User: The target is the HicA toxin of a Pseudomonadota toxin-antitoxin system.

Target sequence: MKVRHKSTLHAVFRRPTHGGIVFAEIESLIVALGGEVREGAGSRVAFELNGSRRYLHRPHPGKDAKKYQVEEVREWFIELGVTP

Starting nanobody, numbered sequentially along the chain: QVQLQESGGGLVQAGGSLRLSCAASGGTSSIKLMAWFRQAPGKAREFAAGIALVLDSTDYEDSVKGRFTISRDNAKNTMYLQMNSLKPEDTAVYYCAALDQYNWNKIRNPDAFNYWGKGTQVTVSS

This is the structural model for those sequences.
């Protein structure tokens, strides 16, 4: 479990941006770091971590986060000091 | 209300080893990061080693890298610092600290930590 979360965090920070990260793994990582994932309308989810919030859509079709979503999460993590 | 208690300090000859323990109690599920800081007489409190409890990532101050190992026992809510090849310059009060947010870029900054133990003295004779 911890190895998987560590791998996901490193993958989010990989450059060039990783296109194969499963969106649910990002959700699981946020919860493991002490955050929350809240369901919104349709595919929308709210991520909360360290007193900050971001909104993303779960991918459809497929399970992989889009590259721009990974970049958005990376920049958000940088703002929060959430680094590998 | 998290409480931290260090143990395992003492007097040891140069080249020797000690193992410090930090027992955490109260609200411990909220703790995300833990670290050891040390303070020699007349000096500022400085980072020695840190660990992310969820990810098991570790970080070490350069002068202790390869000699000190930070670890933890989830079942006992206890963090350890194994200190090998001790030198007189390792003499200090060692403090356990904990942070209830994952903010890894602040692991070396004592001002970021919410909870502190009272410290345990380590004295390394030449």
């Amino acid at each position: 479990m911890k190895v998987r979360h560590k791998s996901t965090l490193h993958a989010v920070f990989r450059r060039p941006t990783h296109g194969g990260i499963v969106f649910a793994e990002i959700e699981s990582l946020i919860v493991a770091l002490g955050g929350e994932v809240r369901e919104g309308a349709g595919s929308r989810v709210a991520f909360e971590l360290n007193g900050s919030r971001r909104y993303l859509h779960r991918p459809h079709p497929g399970k992989d986060a889009k590259k721009y979503q990974v970049e958005e999460v990376r920049e958000w993590f940088i703002e929060l000091g959430v680094t590998p | 209300q998290v409480q931290l208690q260090e143990s395992g300090g003492g007097l040891v000859q140069a080249g020797g080893s000690l193992r410090l323990s930090c027992a955490a109690s109260g609200g411990t599920s909220s703790i995300k990061l833990m670290a050891w800081f040390r303070q020699a007489p007349g000096k500022a409190r400085e980072f020695a080693a840190g660990i992310a409890l969820v990810l098991d990532s570790t970080d070490y101050e350069d002068s202790v890298k390869g000699r000190f190992t930070i670890s933890r026992d989830n079942a006992k809510n206890t963090m350890y610092l194994q200190m090998n090849s001790l030198k007189p310059e390792d003499t200090a009060v060692y403090y356990c600290a904990a942070l209830d947010q994952y903010n890894w870029n602040k692991i070396r900054n004592p001002d970021a930590f919410n909870y502190w133990g009272k410290g345990t003295q380590v004295t390394v004779s030449s």

Reply: All structures here are modeled, so every effect on binding is a prediction, not a measurement.

User: What does mutating the binder's lysine 32 to glutamine do?

Reply: It is expected to help, and this variant becomes the working design. Both side chains rest on target Leu33 from CDR1, so a neutral residue may suit that nonpolar neighbor better than a charged one. Binder Asn103 gains a hydrogen bond to the target's Leu80 backbone, while binder Asn105 loses contact with target Gly81.

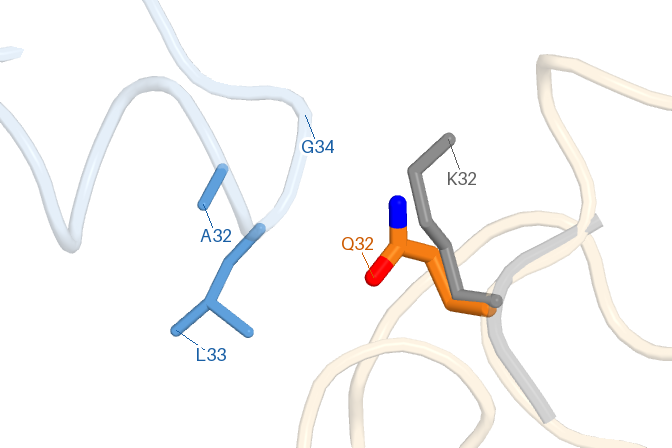
Lysine 32 to glutamine, with the old side chain gray, the new one orange, and target Ala32, Leu33 and Gly34 blue. These views use one predicted model apiece and draw its polar contacts as dashes; the discussion ignores those that don't recur across predictions.

User: What about leucine 53 to aspartate, in CDR2?

Reply: It comes out far behind in the prediction. Leu53 has no lasting contact, whereas Asp53 forms a salt bridge and a backbone hydrogen bond with target Lys2. Target Thr83 loses its hydrogen bond from binder Tyr102 and gains one from binder Asn105. These changes do not readily explain so large a setback.

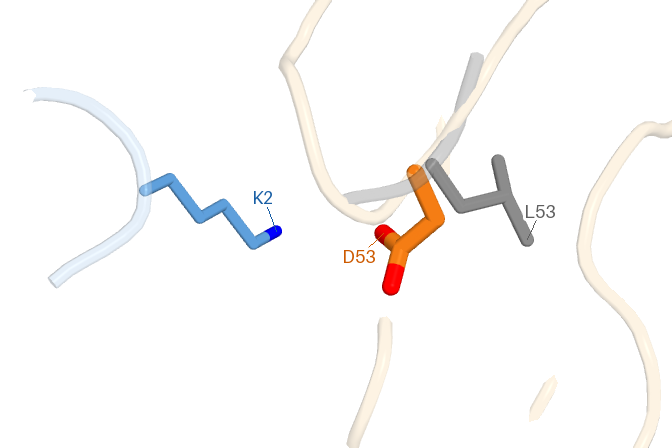
Leucine 53 to aspartate, beside target Lys2.

User: And leucine 53 to aspartate with phenylalanine 113 to tyrosine, in CDR3?

Reply: The pair is computed to be highly unfavorable. Neither original residue consistently touches the target, and the variant cannot be placed reliably enough to read new contacts.

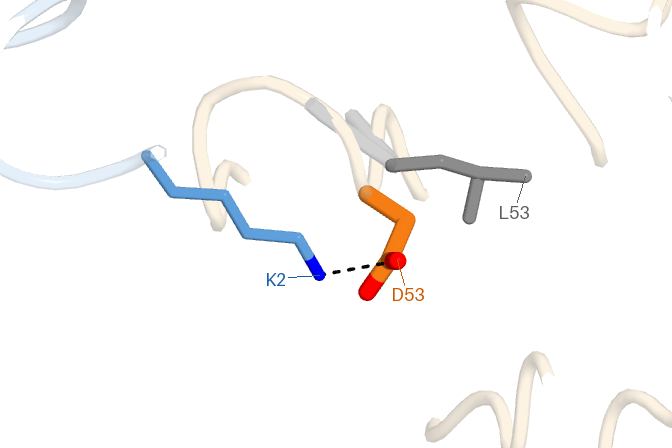
Leucine 53 to aspartate in the double variant, with target Lys2.

User: How about aspartate 56 to leucine with asparagine 103 to aspartate?

Reply: This is expected to be a much weaker binder, with no dependable model of the complex. Asp56 in CDR2 has no regular partner, but Asn103 in CDR3 bonds to the target's Leu80 backbone and touches its Gly81. A carboxylate may fit poorly near backbone oxygens, though either mutation could be responsible.

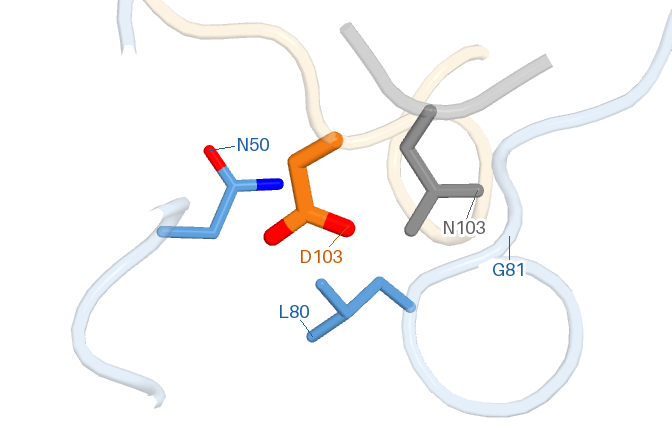
Asparagine 103 to aspartate, with target Asn50, Leu80 and Gly81.

User: What happens with tyrosine 102 to tryptophan?

Reply: It underperforms badly in silico. Tyr102 in CDR3 lies against target Leu33 and Val82, and hydrogen-bonds with target Asn50 and Thr83. The variant's placement is uncertain, but tryptophan is bulkier and lacks the hydroxyl, which may spoil that fit.

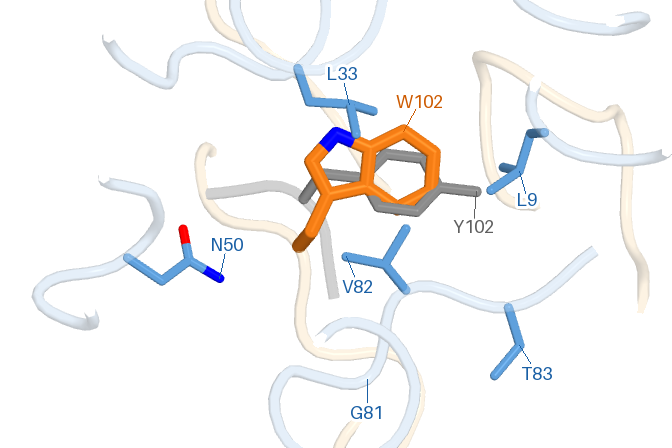
Tyrosine 102 to tryptophan, among target Leu33, Asn50, Val82 and Thr83.

User: Next door, glutamine 101 to arginine?

Reply: It comes out about level in the prediction, so Gln101 stays. Both residues touch target Asn50, and arginine adds a hydrogen bond to its backbone. Binder Asn103 switches from target Leu80 to Asn50, and binder Asp56 forms a salt bridge with target Lys2, without net benefit.

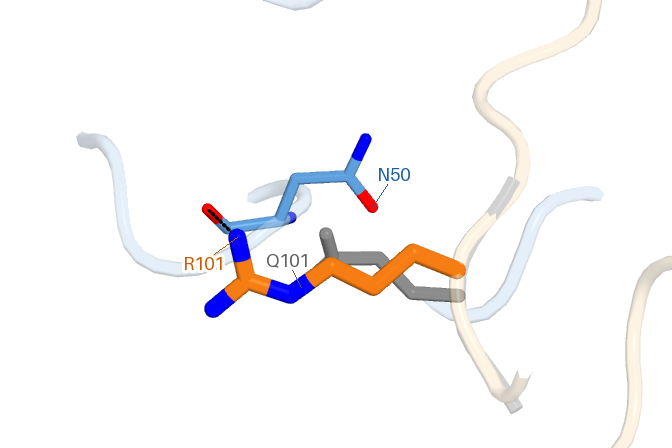
Glutamine 101 to arginine, beside target Asn50.

User: What about glutamine 32 to phenylalanine?

Reply: It is expected to hurt. The ring keeps the contact with target Leu33 and reaches target Gly34, so the contacts leave the decline unexplained.

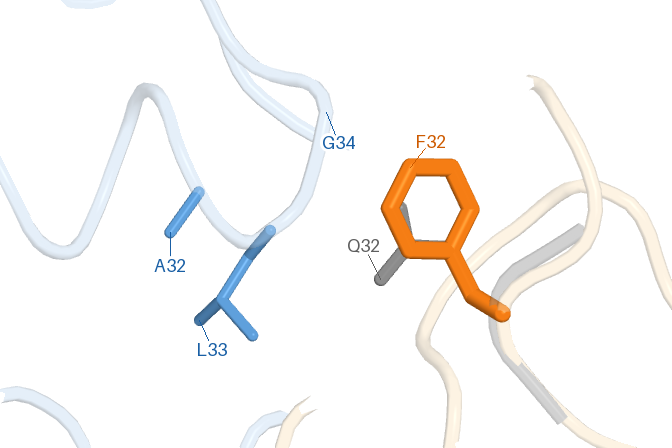
Glutamine 32 to phenylalanine, with target Ala32, Leu33 and Gly34.

User: And serine 57 to aspartate, in CDR2?

Reply: That is computed to be strongly unfavorable. Serine only grazes target Lys6, while aspartate presses against it and forms a salt bridge. Binder Asp56 also pairs with target Lys2. Possibly the cost of stripping water from these charges outweighs their attraction.

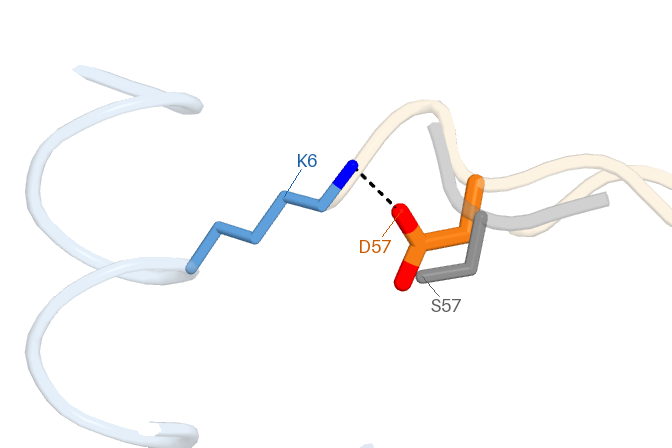
Serine 57 to aspartate, beside target Lys6.

User: How does glutamine 32 to aspartate fare with asparagine 114 to aspartate?

Reply: It falls far behind in the prediction, without a trustworthy bound arrangement. Gln32 leans on target Leu33, while Asn114 in CDR3 has no stable contact. Charge beside that leucine may be costly, but the two effects cannot be separated.

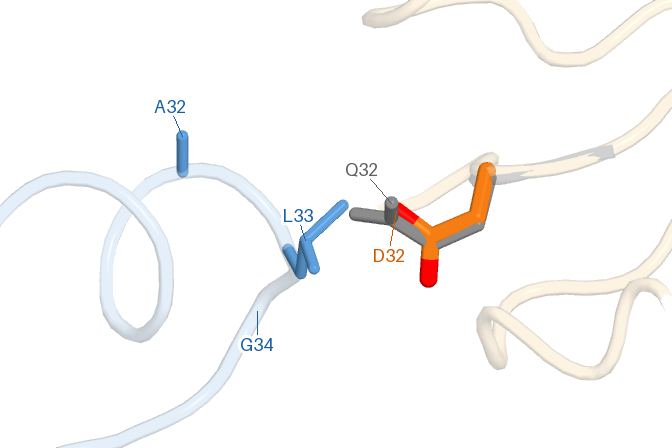
Glutamine 32 to aspartate, overlaid on the working design's pose, with target Ala32, Leu33 and Gly34.

User: Leucine 55 to isoleucine with tyrosine 102 to isoleucine?

Reply: Together they are expected to hurt greatly, and the new contacts are unclear. Leu55 in CDR2 touches target His5, Lys6 and Leu33, and Tyr102 supplies both packing and hydrogen bonds. A beta-branched replacement could disturb either patch.

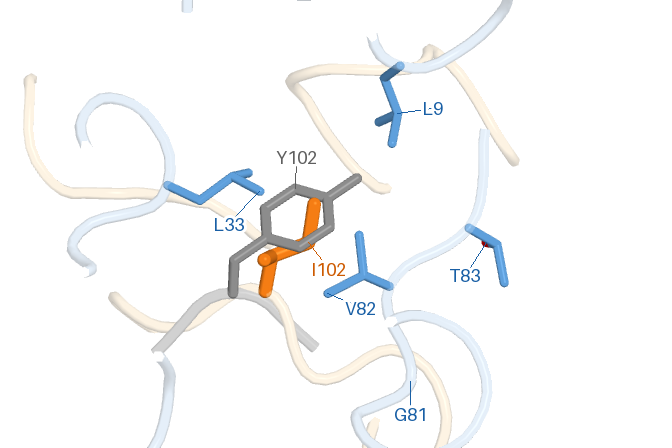
Tyrosine 102 to isoleucine, among target Leu9, Leu33, Val82 and Thr83.

User: What of leucine 53 to methionine with leucine 55 to glutamate?

Reply: This variant underperforms severely in silico and finds no convincing position on the target. Glutamate would bring charge to where Leu55 meets target Leu33, a plausible penalty, although Met53 may contribute too.

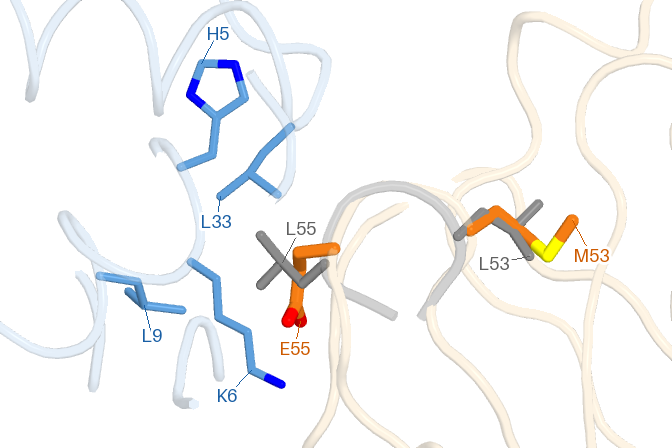
Leucine 55 to glutamate and leucine 53 to methionine, overlaid on the working design's pose, with target His5, Lys6, Leu9 and Leu33.

User: In CDR3, tryptophan 104 to leucine with lysine 106 to leucine?

Reply: Predicted binding is essentially unchanged, and the pair is not adopted. Residue 104 keeps its backbone-to-backbone hydrogen bond with target Gly81, which may explain why its side chain can vary. Residue 106 has no settled contact either way.

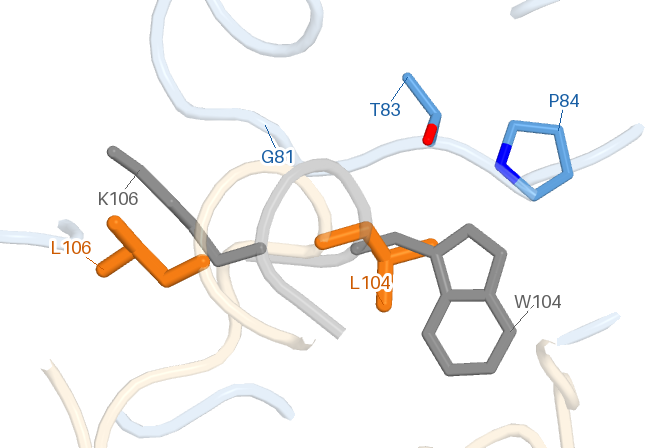
Tryptophan 104 to leucine and lysine 106 to leucine, with target Gly81, Thr83 and Pro84.

User: And isoleucine 107 to proline?

Reply: It is expected to be a far weaker binder, with no reliable placement. Ile107 makes no persistent target contact, so the effect may be indirect: proline restricts the backbone and could reshape CDR3.

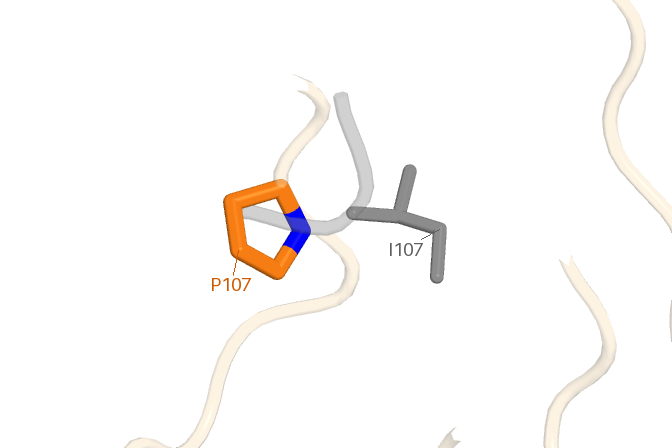
Isoleucine 107 to proline, overlaid on the working design's pose.

User: What about valine 54 to leucine with lysine 106 to leucine?

Reply: The pair outperforms in silico, and both mutations enter the working design. In CDR2, Val54 touches only target Ala32, whereas the longer Leu54 also reaches target His5 and Leu33, taking over those contacts from binder Leu55. Binder Trp104 gains a hydrogen bond to the target's Thr83 backbone. Residue 106 still has no regular partner, so improved packing is a plausible cause, but neither mutation is tested alone.

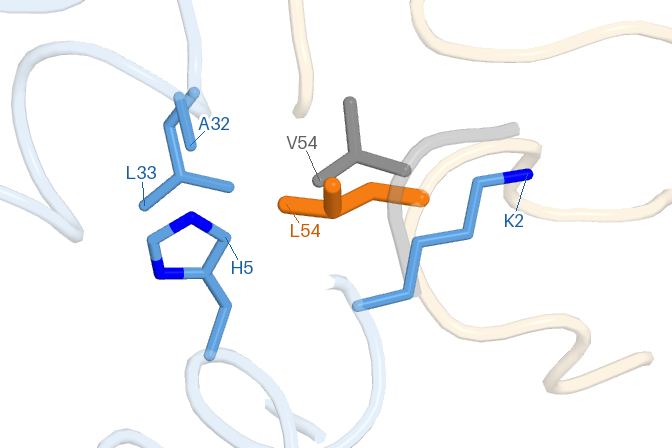
Valine 54 to leucine, with target Lys2, His5, Ala32 and Leu33.

User: How does asparagine 103 to threonine do?

Reply: It is computed to be very unfavorable. Asparagine's hydrogen bond to the target's Leu80 backbone gives way to glancing contacts, and binder Trp104 loses its bond to target Thr83. Threonine may be too short to reach, and new packing elsewhere apparently fails to compensate.

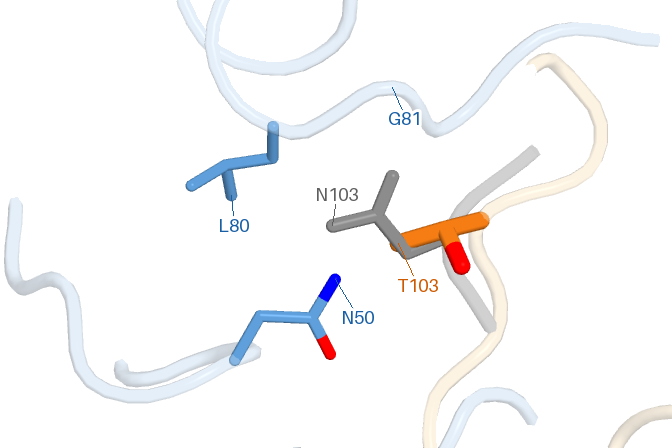
Asparagine 103 to threonine, with target Asn50, Leu80 and Gly81.

User: And glutamine 32 to valine with asparagine 103 to threonine?

Reply: This comes out far behind in the prediction, with the complex poorly defined. In the working design, Gln32 now hydrogen-bonds to the target's Ala32 backbone, which valine's side chain cannot do. Thr103 is already costly alone, so valine's share is unknown.

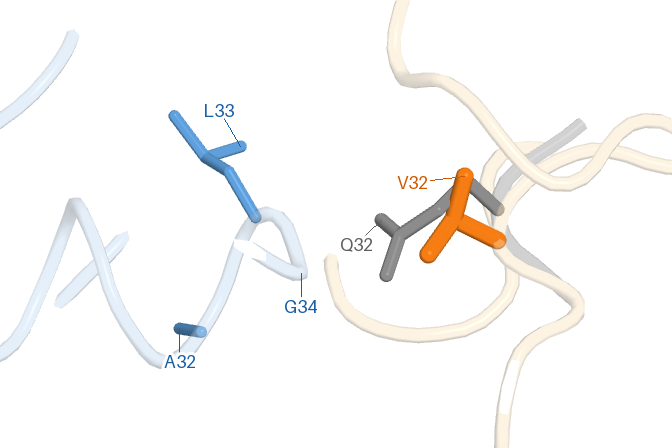
Glutamine 32 to valine, with target Ala32, Leu33 and Gly34.

User: What does leucine 53 to aspartate do in the current working design?

Reply: It is expected to hurt. Leu53 brushes target Lys2, but Asp53 holds no contact. Binder Leu54 loses target Ala32, while binder Asp56 gains a salt bridge to target Lys6. Aspartate here is thus disfavored whether or not it pairs with a lysine.

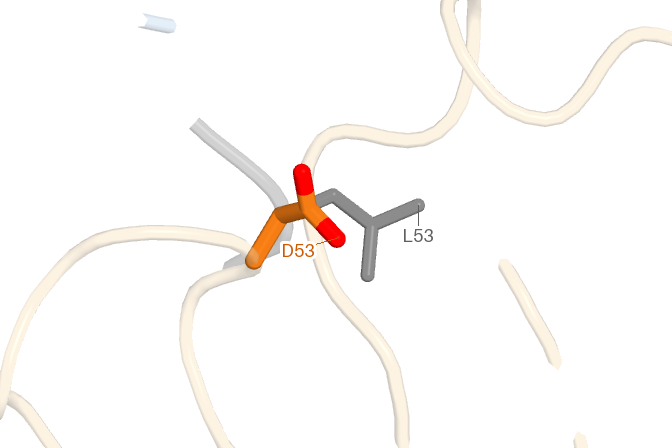
Leucine 53 to aspartate in close-up.

User: And leucine 55 to threonine?

Reply: It comes out ahead in the prediction and joins the working design. Leu55 by now rests only on target Lys6. Thr55 makes a backbone hydrogen bond with that lysine and touches target Pro84, although binder Leu54 loses target Ala32. With Leu54 covering target His5 and Leu33, a smaller polar residue may fit better here.

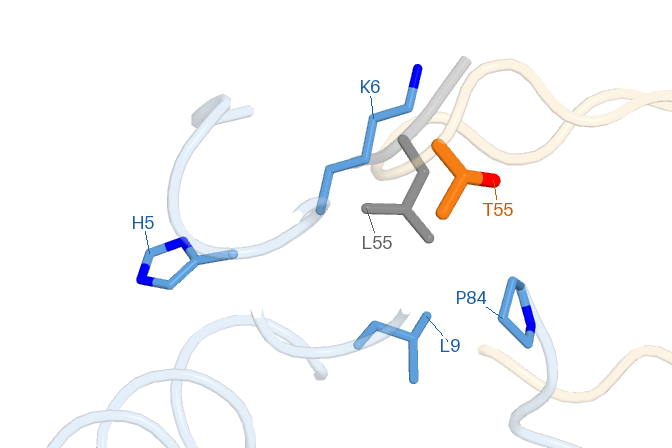
Leucine 55 to threonine, with target His5, Lys6, Leu9 and Pro84.

User: Which design is best overall, and what does this target want?

Reply: The best carries Gln32, Leu54, Thr55 and Leu106. It is expected to be a much stronger binder than the start, and its interface is modeled with confidence.

Its sequence: QVQLQESGGGLVQAGGSLRLSCAASGGTSSIQLMAWFRQAPGKAREFAAGIALLTDSTDYEDSVKGRFTISRDNAKNTMYLQMNSLKPEDTAVYYCAALDQYNWNLIRNPDAFNYWGKGTQVTVSS

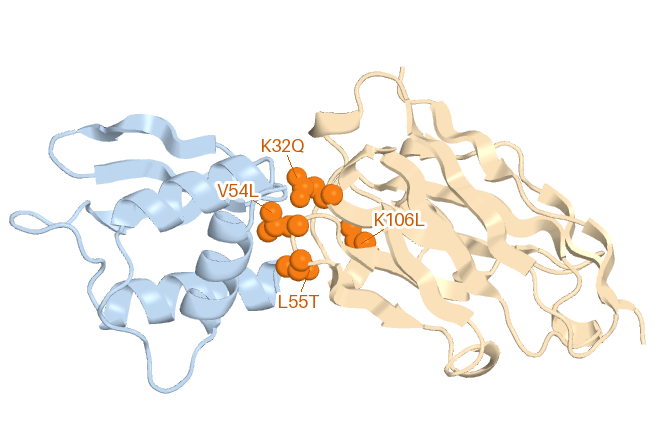
The final complex, with the target pale blue, the binder pale orange and the mutated side chains as orange spheres.

The predictions favor uncharged side chains gathered around target Leu33, supported by hydrogen bonds to the target's backbone. On the binder, that means glutamine at 32, leucine at 54 (adopted alongside Leu106) and, next to it, a small polar threonine at 55. In CDR3, they favor Tyr102 for its ring and hydrogen bonds, Asn103 for reaching target Leu80, and the backbone of residue 104 paired with target Gly81. Binder positions 101 and 104 appear more tolerant of side-chain changes.

They disfavor aspartate at binder positions 53 and 57 despite the nearby target lysines, along with phenylalanine at 32, tryptophan at 102, threonine at 103 and proline at 107. Every variant that adds an acidic residue falls behind in the prediction, even when it gains a salt bridge.